Client: The target is the Fe-S assembly protein IscX from Chloroflexota: MVYTYRERLSGKLTLLSEHEPELYWDSTYAIVVSLMEHHPSRRPTDVGLAELAALIEALPGFQDDPAQATEQFLLDILTVWYEEAT

The starting antibody Fv, numbered sequentially along each chain, is: VH: EVQLVESGGGLVQPGGSLRLSCAASGYIYDDSFIHWVRQAPGKGLEWVGYNIFGKDYSNYNEKFKGRFTISSDKSKNTAYLQMNSLRAEDTAVYYCSRSEGDYGLAYWGQGTLVTVSS VL: DIQMTQSPSSLSASVGDRVTITCRASQAISIYLAWYQQKPGKAPKLLIYSASNLHTGVPSRFSGSGSGTDFTLTISSLQPEDFATYYCQESKRMYATFGQGTKVEIK

This is the structural model for those sequences.
Amino acid sequence: MVYTYRERLSGKLTLLSEHEPELYWDSTYAIVVSLMEHHPSRRPTDVGLAELAALIEALPGFQDDPAQATEQFLLDILTVWYEEAT
Amino acid sequence: EVQLVESGGGLVQPGGSLRLSCAASGYIYDDSFIHWVRQAPGKGLEWVGYNIFGKDYSNYNEKFKGRFTISSDKSKNTAYLQMNSLRAEDTAVYYCSRSEGDYGLAYWGQGTLVTVSS
Amino acid sequence: DIQMTQSPSSLSASVGDRVTITCRASQAISIYLAWYQQKPGKAPKLLIYSASNLHTGVPSRFSGSGSGTDFTLTISSLQPEDFATYYCQESKRMYATFGQGTKVEIK
């Protein structure tokens, strides 16, 4: 969500999606926030690791090398996603 | 069971264009991966690419990048394969297929034939 | 890009035979490999996903094994309906690169 004076409290503060955060494989929390924003019907329990990597690569602002995805990055992302979705 | 139906195949001259459609019975789940796979007569399966259904993101076999575009229209519950600058070697049956999770390509249409001939 | 090579390209077998088909990836793909069966004039049918898991409704005579670069599809006792062409397919990063196919024919 966009913060400070424009997002959660008044819509007028919503610029994260407009400014497209730069995402790298180790941007765990930012990736989770973006996944929840762009894929609200998906649950971390229903996503495979190869599928997750492809969803992350498709996120606005993803700038990292797809070949540098590791299972550990993906598992860390799933863990945080599960915690944020529950 | 999910049923996929391809359409739009036919005879086209070299250099021409053709758009294939993949309609699903029932609702395609948001963010499903819709793939296109082709098979030339007597040959094996060749992956063309995928679109994340309802998203403006597609990925392609490099062989087709620039000539083929894969997209979807969520309001019509349909995925598309736009083929341009067609060549004789693009003659094939074109299948659409849906995957979800790491299950591979579990749902397939019956295919639509594209024939590129003078 | 990942290349998938199947062996053999074709084989002849009798009902009841044990059939083994191998698939090699040019790079490690962990367990992201699927096997498909295709009969003439029909769309491919998923048999095995994630190297070793049977897809719903697939008979238990089919099994898959392997990880990394070397994978095997085994049919423990070939049945008349198993004469078909079999394909492996890597699915790392949702790519769907196929092997060239293995045709299993009646001897």

Where does it sit?

Consultant: Mainly on the target's helical stretch from Leu49 to Ala58 and nearby loops. Heavy Asp31 meets target His39 and Arg42, heavy Tyr57 lies against Glu57 and Ala58, and light Arg93 forms a salt bridge with Glu57. All structures and binding effects here come from computational prediction, not measurement.

Client: Are tyrosine in place of heavy Asp30, glutamate in place of heavy Asp102 and threonine in place of light Met94 expected to enhance or reduce affinity?

Consultant: Expected to reduce it sharply, with no reliable pose. In the baseline, Asp102 in CDR-H3 hydrogen-bonds to the backbone of target Leu49, Ala50 and Glu51. Longer glutamate may fit that helix start poorly, but any of the substitutions could be responsible.

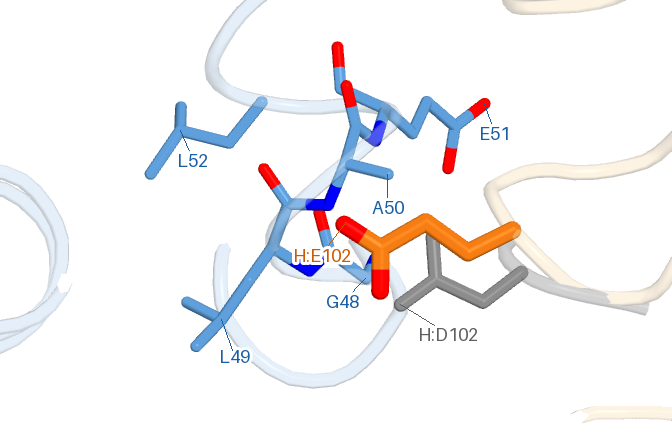
Glutamate (orange) in place of heavy Asp102 (gray), overlaid on the baseline pose near target Gly48 to Leu52 (blue). These views use one predicted model apiece and draw its polar contacts as dashes; the text counts only contacts that most of the models share.

Client: Which way does binding move with leucine in place of light Lys92?

Consultant: Upward, in the prediction, making this the baseline. Neither side chain at this CDR-L3 position steadily touches the target. Heavy Asp30 gains a hydrogen bond to target Ser41, so the benefit may be indirect.

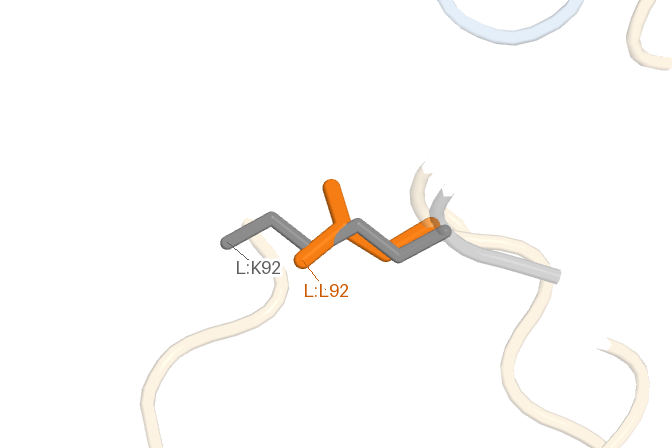
Leucine in place of light Lys92, with no target residue close enough to draw.

Client: Where does a design stand with lysine in place of heavy Tyr57, and isoleucine in place of both heavy Asp102 and light Arg93?

Consultant: Far behind the baseline in predicted binding, and without a dependable pose. Isoleucine cannot supply Asp102's side-chain hydrogen bonds, and lysine lacks the ring that rests on target Glu57 and Ala58. Either could matter.

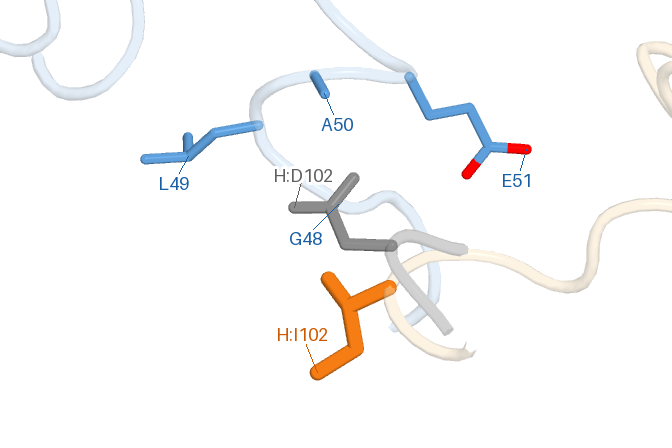
Isoleucine in place of heavy Asp102, overlaid on the baseline pose near target Gly48 to Glu51.

Client: Is it a gain or a loss with tyrosine in place of heavy Ser32, valine in place of heavy Phe33 and threonine in place of light Ser91?

Consultant: A predicted gain, and all three carry forward. In CDR-H1, Phe33 covers target Glu51, Ala54 and Leu55, whereas valine keeps only Glu51. The other two make glancing contacts. The pose shifts: heavy Tyr50 reaches Ala54, and light Tyr32 meets Leu49 and hydrogen-bonds to Glu71, while heavy Asp30, Lys55 and Asp102 lose contacts. The smaller valine may permit this reseating, though it is not tested alone.

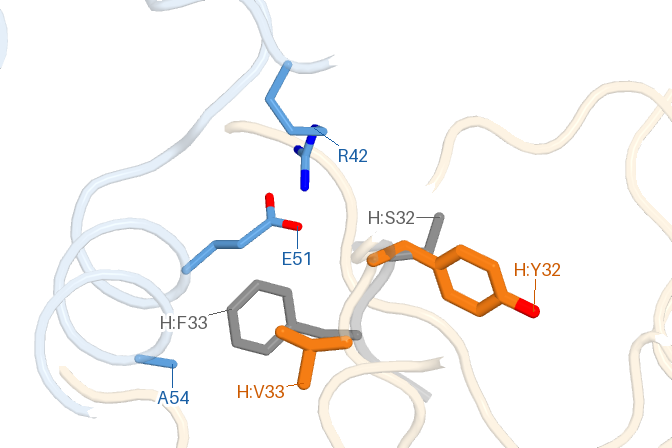
Valine in place of heavy Phe33 and tyrosine in place of heavy Ser32, with the old binder overlaid on the new pose near target Arg42, Glu51 and Ala54.

Client: Should glutamine in place of heavy Asp31 enhance or reduce affinity?

Consultant: A large reduction is expected. Aspartate hydrogen-bonds to target His39 and, through its backbone, to Arg42. Glutamine ends up by Gln72, Leu75 and Asp76 in a different pose. The short acidic side chain probably helps anchor the antibody at that basic loop.

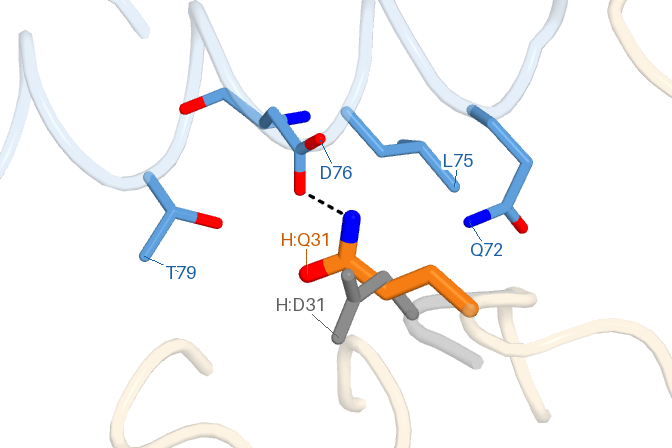
Glutamine in place of heavy Asp31, with the old binder overlaid on the new pose near target Gln72, Leu75 and Asp76.

Client: In which direction does serine in place of light Arg93 move binding?

Consultant: Neither way appreciably, as modelled, so arginine stays. In this baseline it has no salt bridge and only grazes target Ala50 and Ala67. Serine still grazes Ala50, so little seems lost.

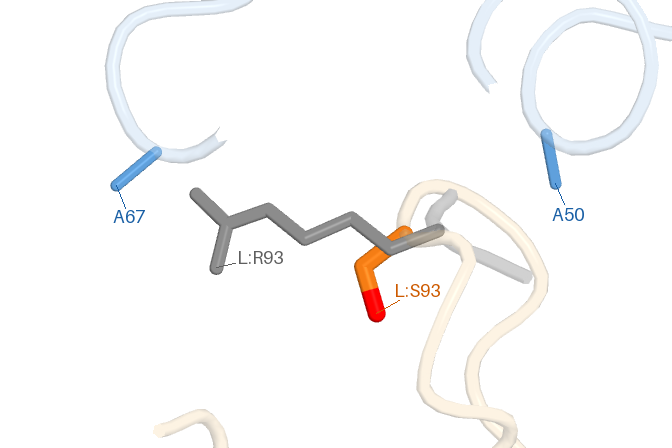
Serine in place of light Arg93, near target Ala50 and Ala67.

Client: Where do serine in place of heavy Tyr32, alanine in place of heavy Val33 and arginine in place of light Tyr95 leave us?

Consultant: Far behind, by prediction. Alanine hardly reaches target Glu51, which valine rests against, and arginine loses a faint contact with Pro66. Serine keeps tyrosine's marginal contacts. Position 33 may need some bulk, but the effects cannot be separated.

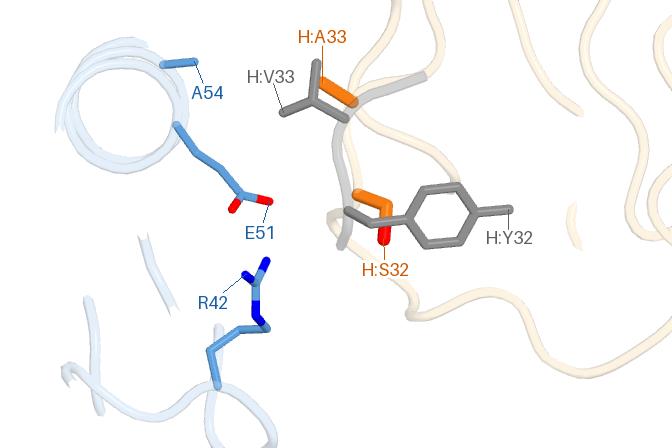
Serine in place of heavy Tyr32 and alanine in place of heavy Val33, near target Arg42, Glu51 and Ala54.

Client: Gain or loss for leucine in place of heavy Val33, arginine in place of heavy Gly101 and glutamate in place of light Arg93?

Consultant: A large predicted loss. Arginine reaches target Thr45, Asp46 and Val47, but the pose shifts, leucine only brushes the helix, and glutamate makes no steady contact. Heavy Tyr57 also loses its hydrogen bond to Glu57. A bulky replacement for glycine may push the antibody out of position.

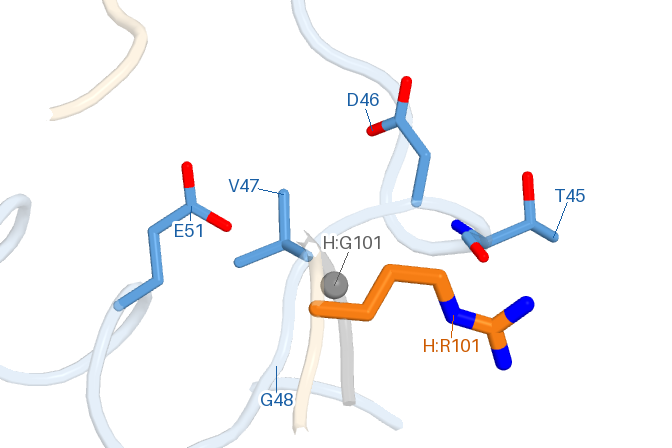
Arginine in place of heavy Gly101, near target Thr45 to Gly48 and Glu51.

Client: Would glutamate in place of heavy Tyr29, histidine in place of heavy Tyr57 and leucine in place of light Met94 enhance or reduce affinity?

Consultant: They are expected to reduce it greatly. Tyr29's packing against target Arg42 disappears, and histidine keeps Tyr57's packing but not its hydrogen bond. Leucine trades methionine's contacts with Ala50 and Glu51 for Ala53. New contacts from heavy Tyr32 and Asp102 apparently do not compensate.

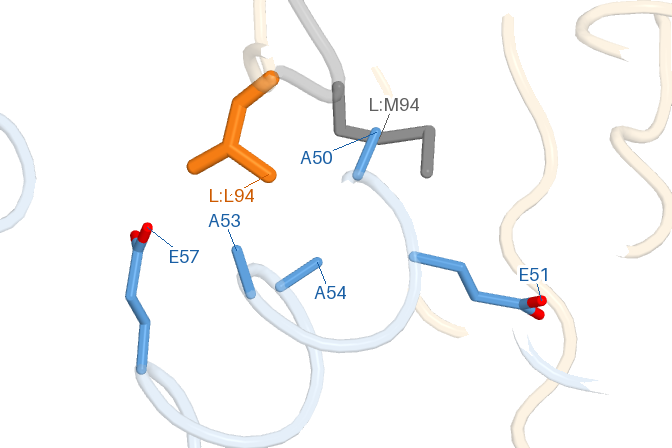
Leucine in place of light Met94, near target Ala50, Glu51, Ala53, Ala54 and Glu57.

Client: Which way does binding go with aspartate in place of heavy Tyr50, tyrosine in place of heavy Asp102 and methionine in place of light Ser30?

Consultant: Steeply downward in the prediction, with no trustworthy pose. Tyr50 in CDR-H2 covers target Ala54, a nonpolar spot flanked by glutamates that probably suits aspartate poorly. The other two positions have little baseline contact, though larger residues could crowd them.

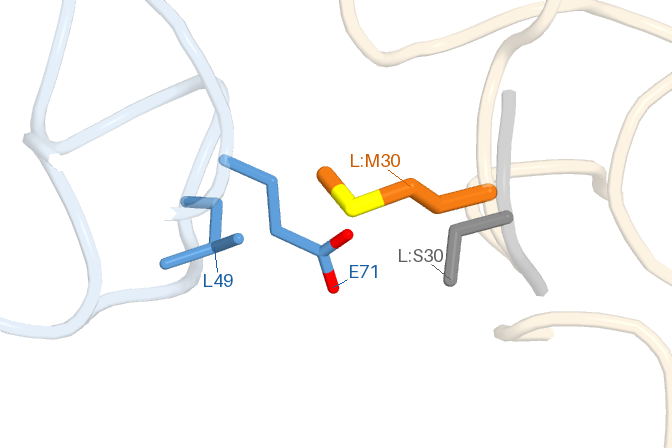
Methionine in place of light Ser30, overlaid on the baseline pose near target Leu49 and Glu71.

Client: How do valine in place of heavy Asn59, alanine in place of heavy Gly101 and arginine in place of light Ser30 compare with the baseline?

Consultant: Predicted to fall far behind, again without a settled pose. All three original residues only skim the target, so lost contacts explain little. Gly101 lies beside target Asp46 to Gly48, where even a methyl group might not fit.

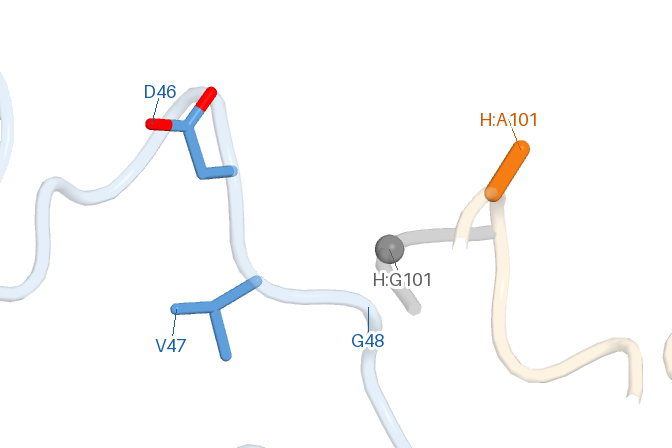
Alanine in place of heavy Gly101, overlaid on the baseline pose near target Asp46, Val47 and Gly48.

Client: Is isoleucine in place of light Met94 a gain or a loss?

Consultant: Seemingly a wash in the prediction, so methionine stays. Isoleucine keeps target Ala50 and Ala54 but gives up Glu51. Heavy Tyr57 loses its hydrogen bond to Glu57, which suggests that bond is dispensable.

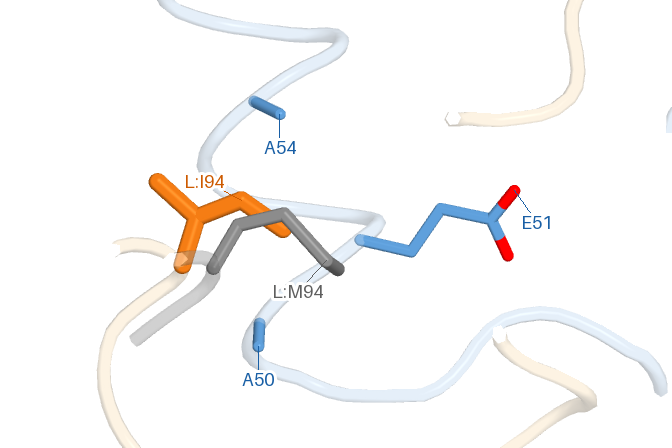
Isoleucine in place of light Met94, near target Ala50, Glu51 and Ala54.

Client: Are asparagine in place of heavy Asp102, arginine in place of heavy Tyr103 and serine in place of light Met94 likely to enhance or reduce affinity?

Consultant: Expected to enhance it greatly, and this becomes the baseline. Serine sits against target Ala53 and Ala54 and hydrogen-bonds to Glu57. Heavy Tyr50 takes over Tyr57's bond to Glu57, and heavy Val33 gains Ala54 packing and a backbone bond to Glu51. Asparagine touches little and arginine nothing steadily, but their added net positive charge may suit this acidic surface. The credit belongs to the set.

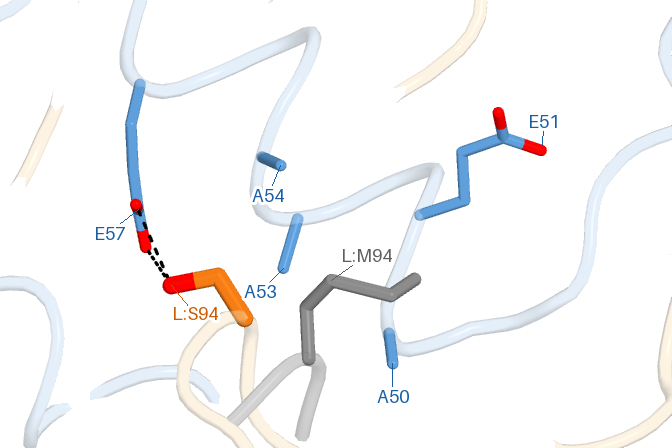
Serine in place of light Met94, near target Ala50, Glu51, Ala53, Ala54 and Glu57.

Client: Does valine in place of heavy Ile52 move binding up or down?

Consultant: No real change is predicted, and isoleucine stays. It covers target Ala54, Leu55 and Ala58, while the shorter valine keeps only Ala58. Full coverage of that patch appears unnecessary.

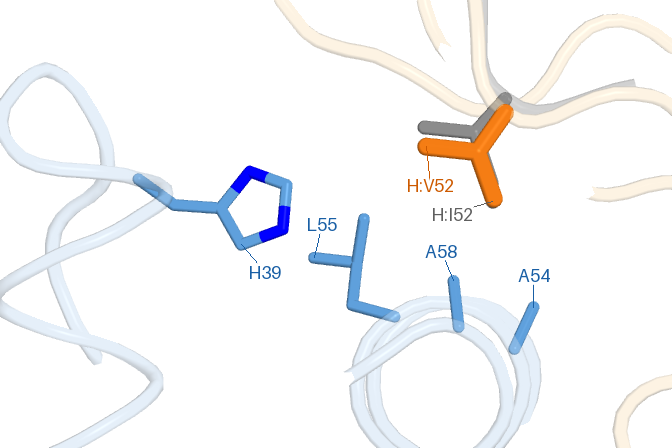
Valine in place of heavy Ile52, near target His39, Ala54, Leu55 and Ala58.

Client: Where does a design stand with phenylalanine in place of heavy Tyr57, aspartate in place of light Thr91 and leucine in place of light Ser94?

Consultant: Far behind in computed binding. The pose shifts, and none of the three new residues holds a steady contact. Leucine cannot make serine's hydrogen bond to target Glu57, and aspartate puts a charge beside nonpolar Leu49 and Ala50. Either may contribute.

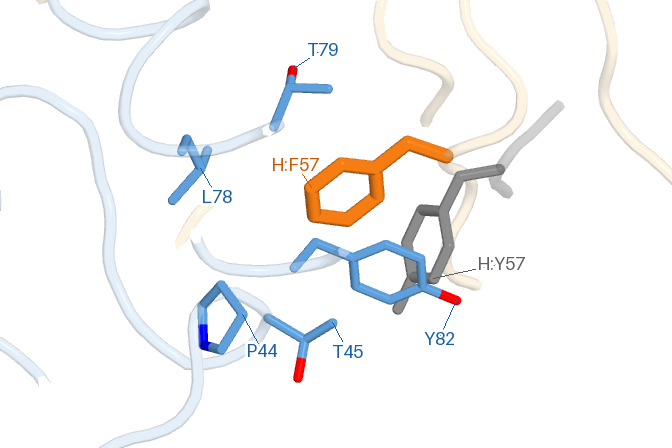
Phenylalanine in place of heavy Tyr57, with the old binder overlaid on the new pose near target Pro44, Thr45, Leu78, Thr79 and Tyr82.

Client: Is arginine in place of light Tyr95, on its own, a gain or a loss?

Consultant: A predicted gain, so it is kept. The contacts do not explain it: tyrosine grazes target Pro66 and Ala67, arginine has no steady partner, and heavy Val33 and Ile52 lose Ala54. Long-range attraction to the acidic target is possible. Its earlier appearance in a losing design involves other substitutions and a different baseline.

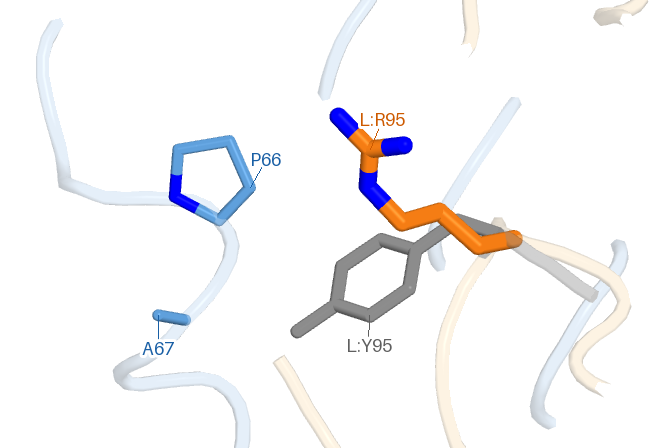
Arginine in place of light Tyr95, near target Pro66 and Ala67.

Client: Which design is best overall?

Consultant: That one, with a confidently modelled interface and predicted binding far above the start. It carries heavy Tyr32, Val33, Asn102 and Arg103, and light Thr91, Leu92, Ser94 and Arg95: VH: EVQLVESGGGLVQPGGSLRLSCAASGYIYDDYVIHWVRQAPGKGLEWVGYNIFGKDYSNYNEKFKGRFTISSDKSKNTAYLQMNSLRAEDTAVYYCSRSEGNRGLAYWGQGTLVTVSS VL: DIQMTQSPSSLSASVGDRVTITCRASQAISIYLAWYQQKPGKAPKLLIYSASNLHTGVPSRFSGSGSGTDFTLTISSLQPEDFATYYCQETLRSRATFGQGTKVEIK

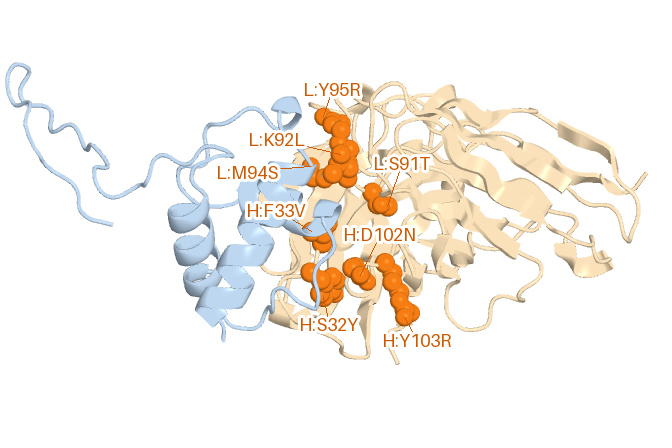
The final complex, with the target pale blue, the binder pale orange and side chains that differ from the start as orange spheres.

Client: What does this target want from a binder?

Consultant: The predictions favor a short acid at heavy 31 for target His39 and Arg42, with heavy Tyr29 against Arg42 and hydrogen-bonded to Glu51. Along the helix, they favor valine at heavy 33, aromatic rings at heavy 50 and 57, and an aliphatic residue at heavy 52. Heavy Gly101 and light Thr91 make backbone bonds to target Gly48 and Ala50.

On the light chain, they favor hydroxyl groups for the target's glutamates: Ser94 for Glu57, and Ser30 and Tyr32 for Glu71. Light Tyr32 and Leu92 also cover target Leu49 in the final design, and added positive charge nearby may help.

The clearest thing to avoid is glutamine at heavy 31. Side chains at heavy 101, residues larger than asparagine at heavy 102, and acids at heavy 50 or light 91 also look unfavorable, though that evidence comes only from combined substitutions.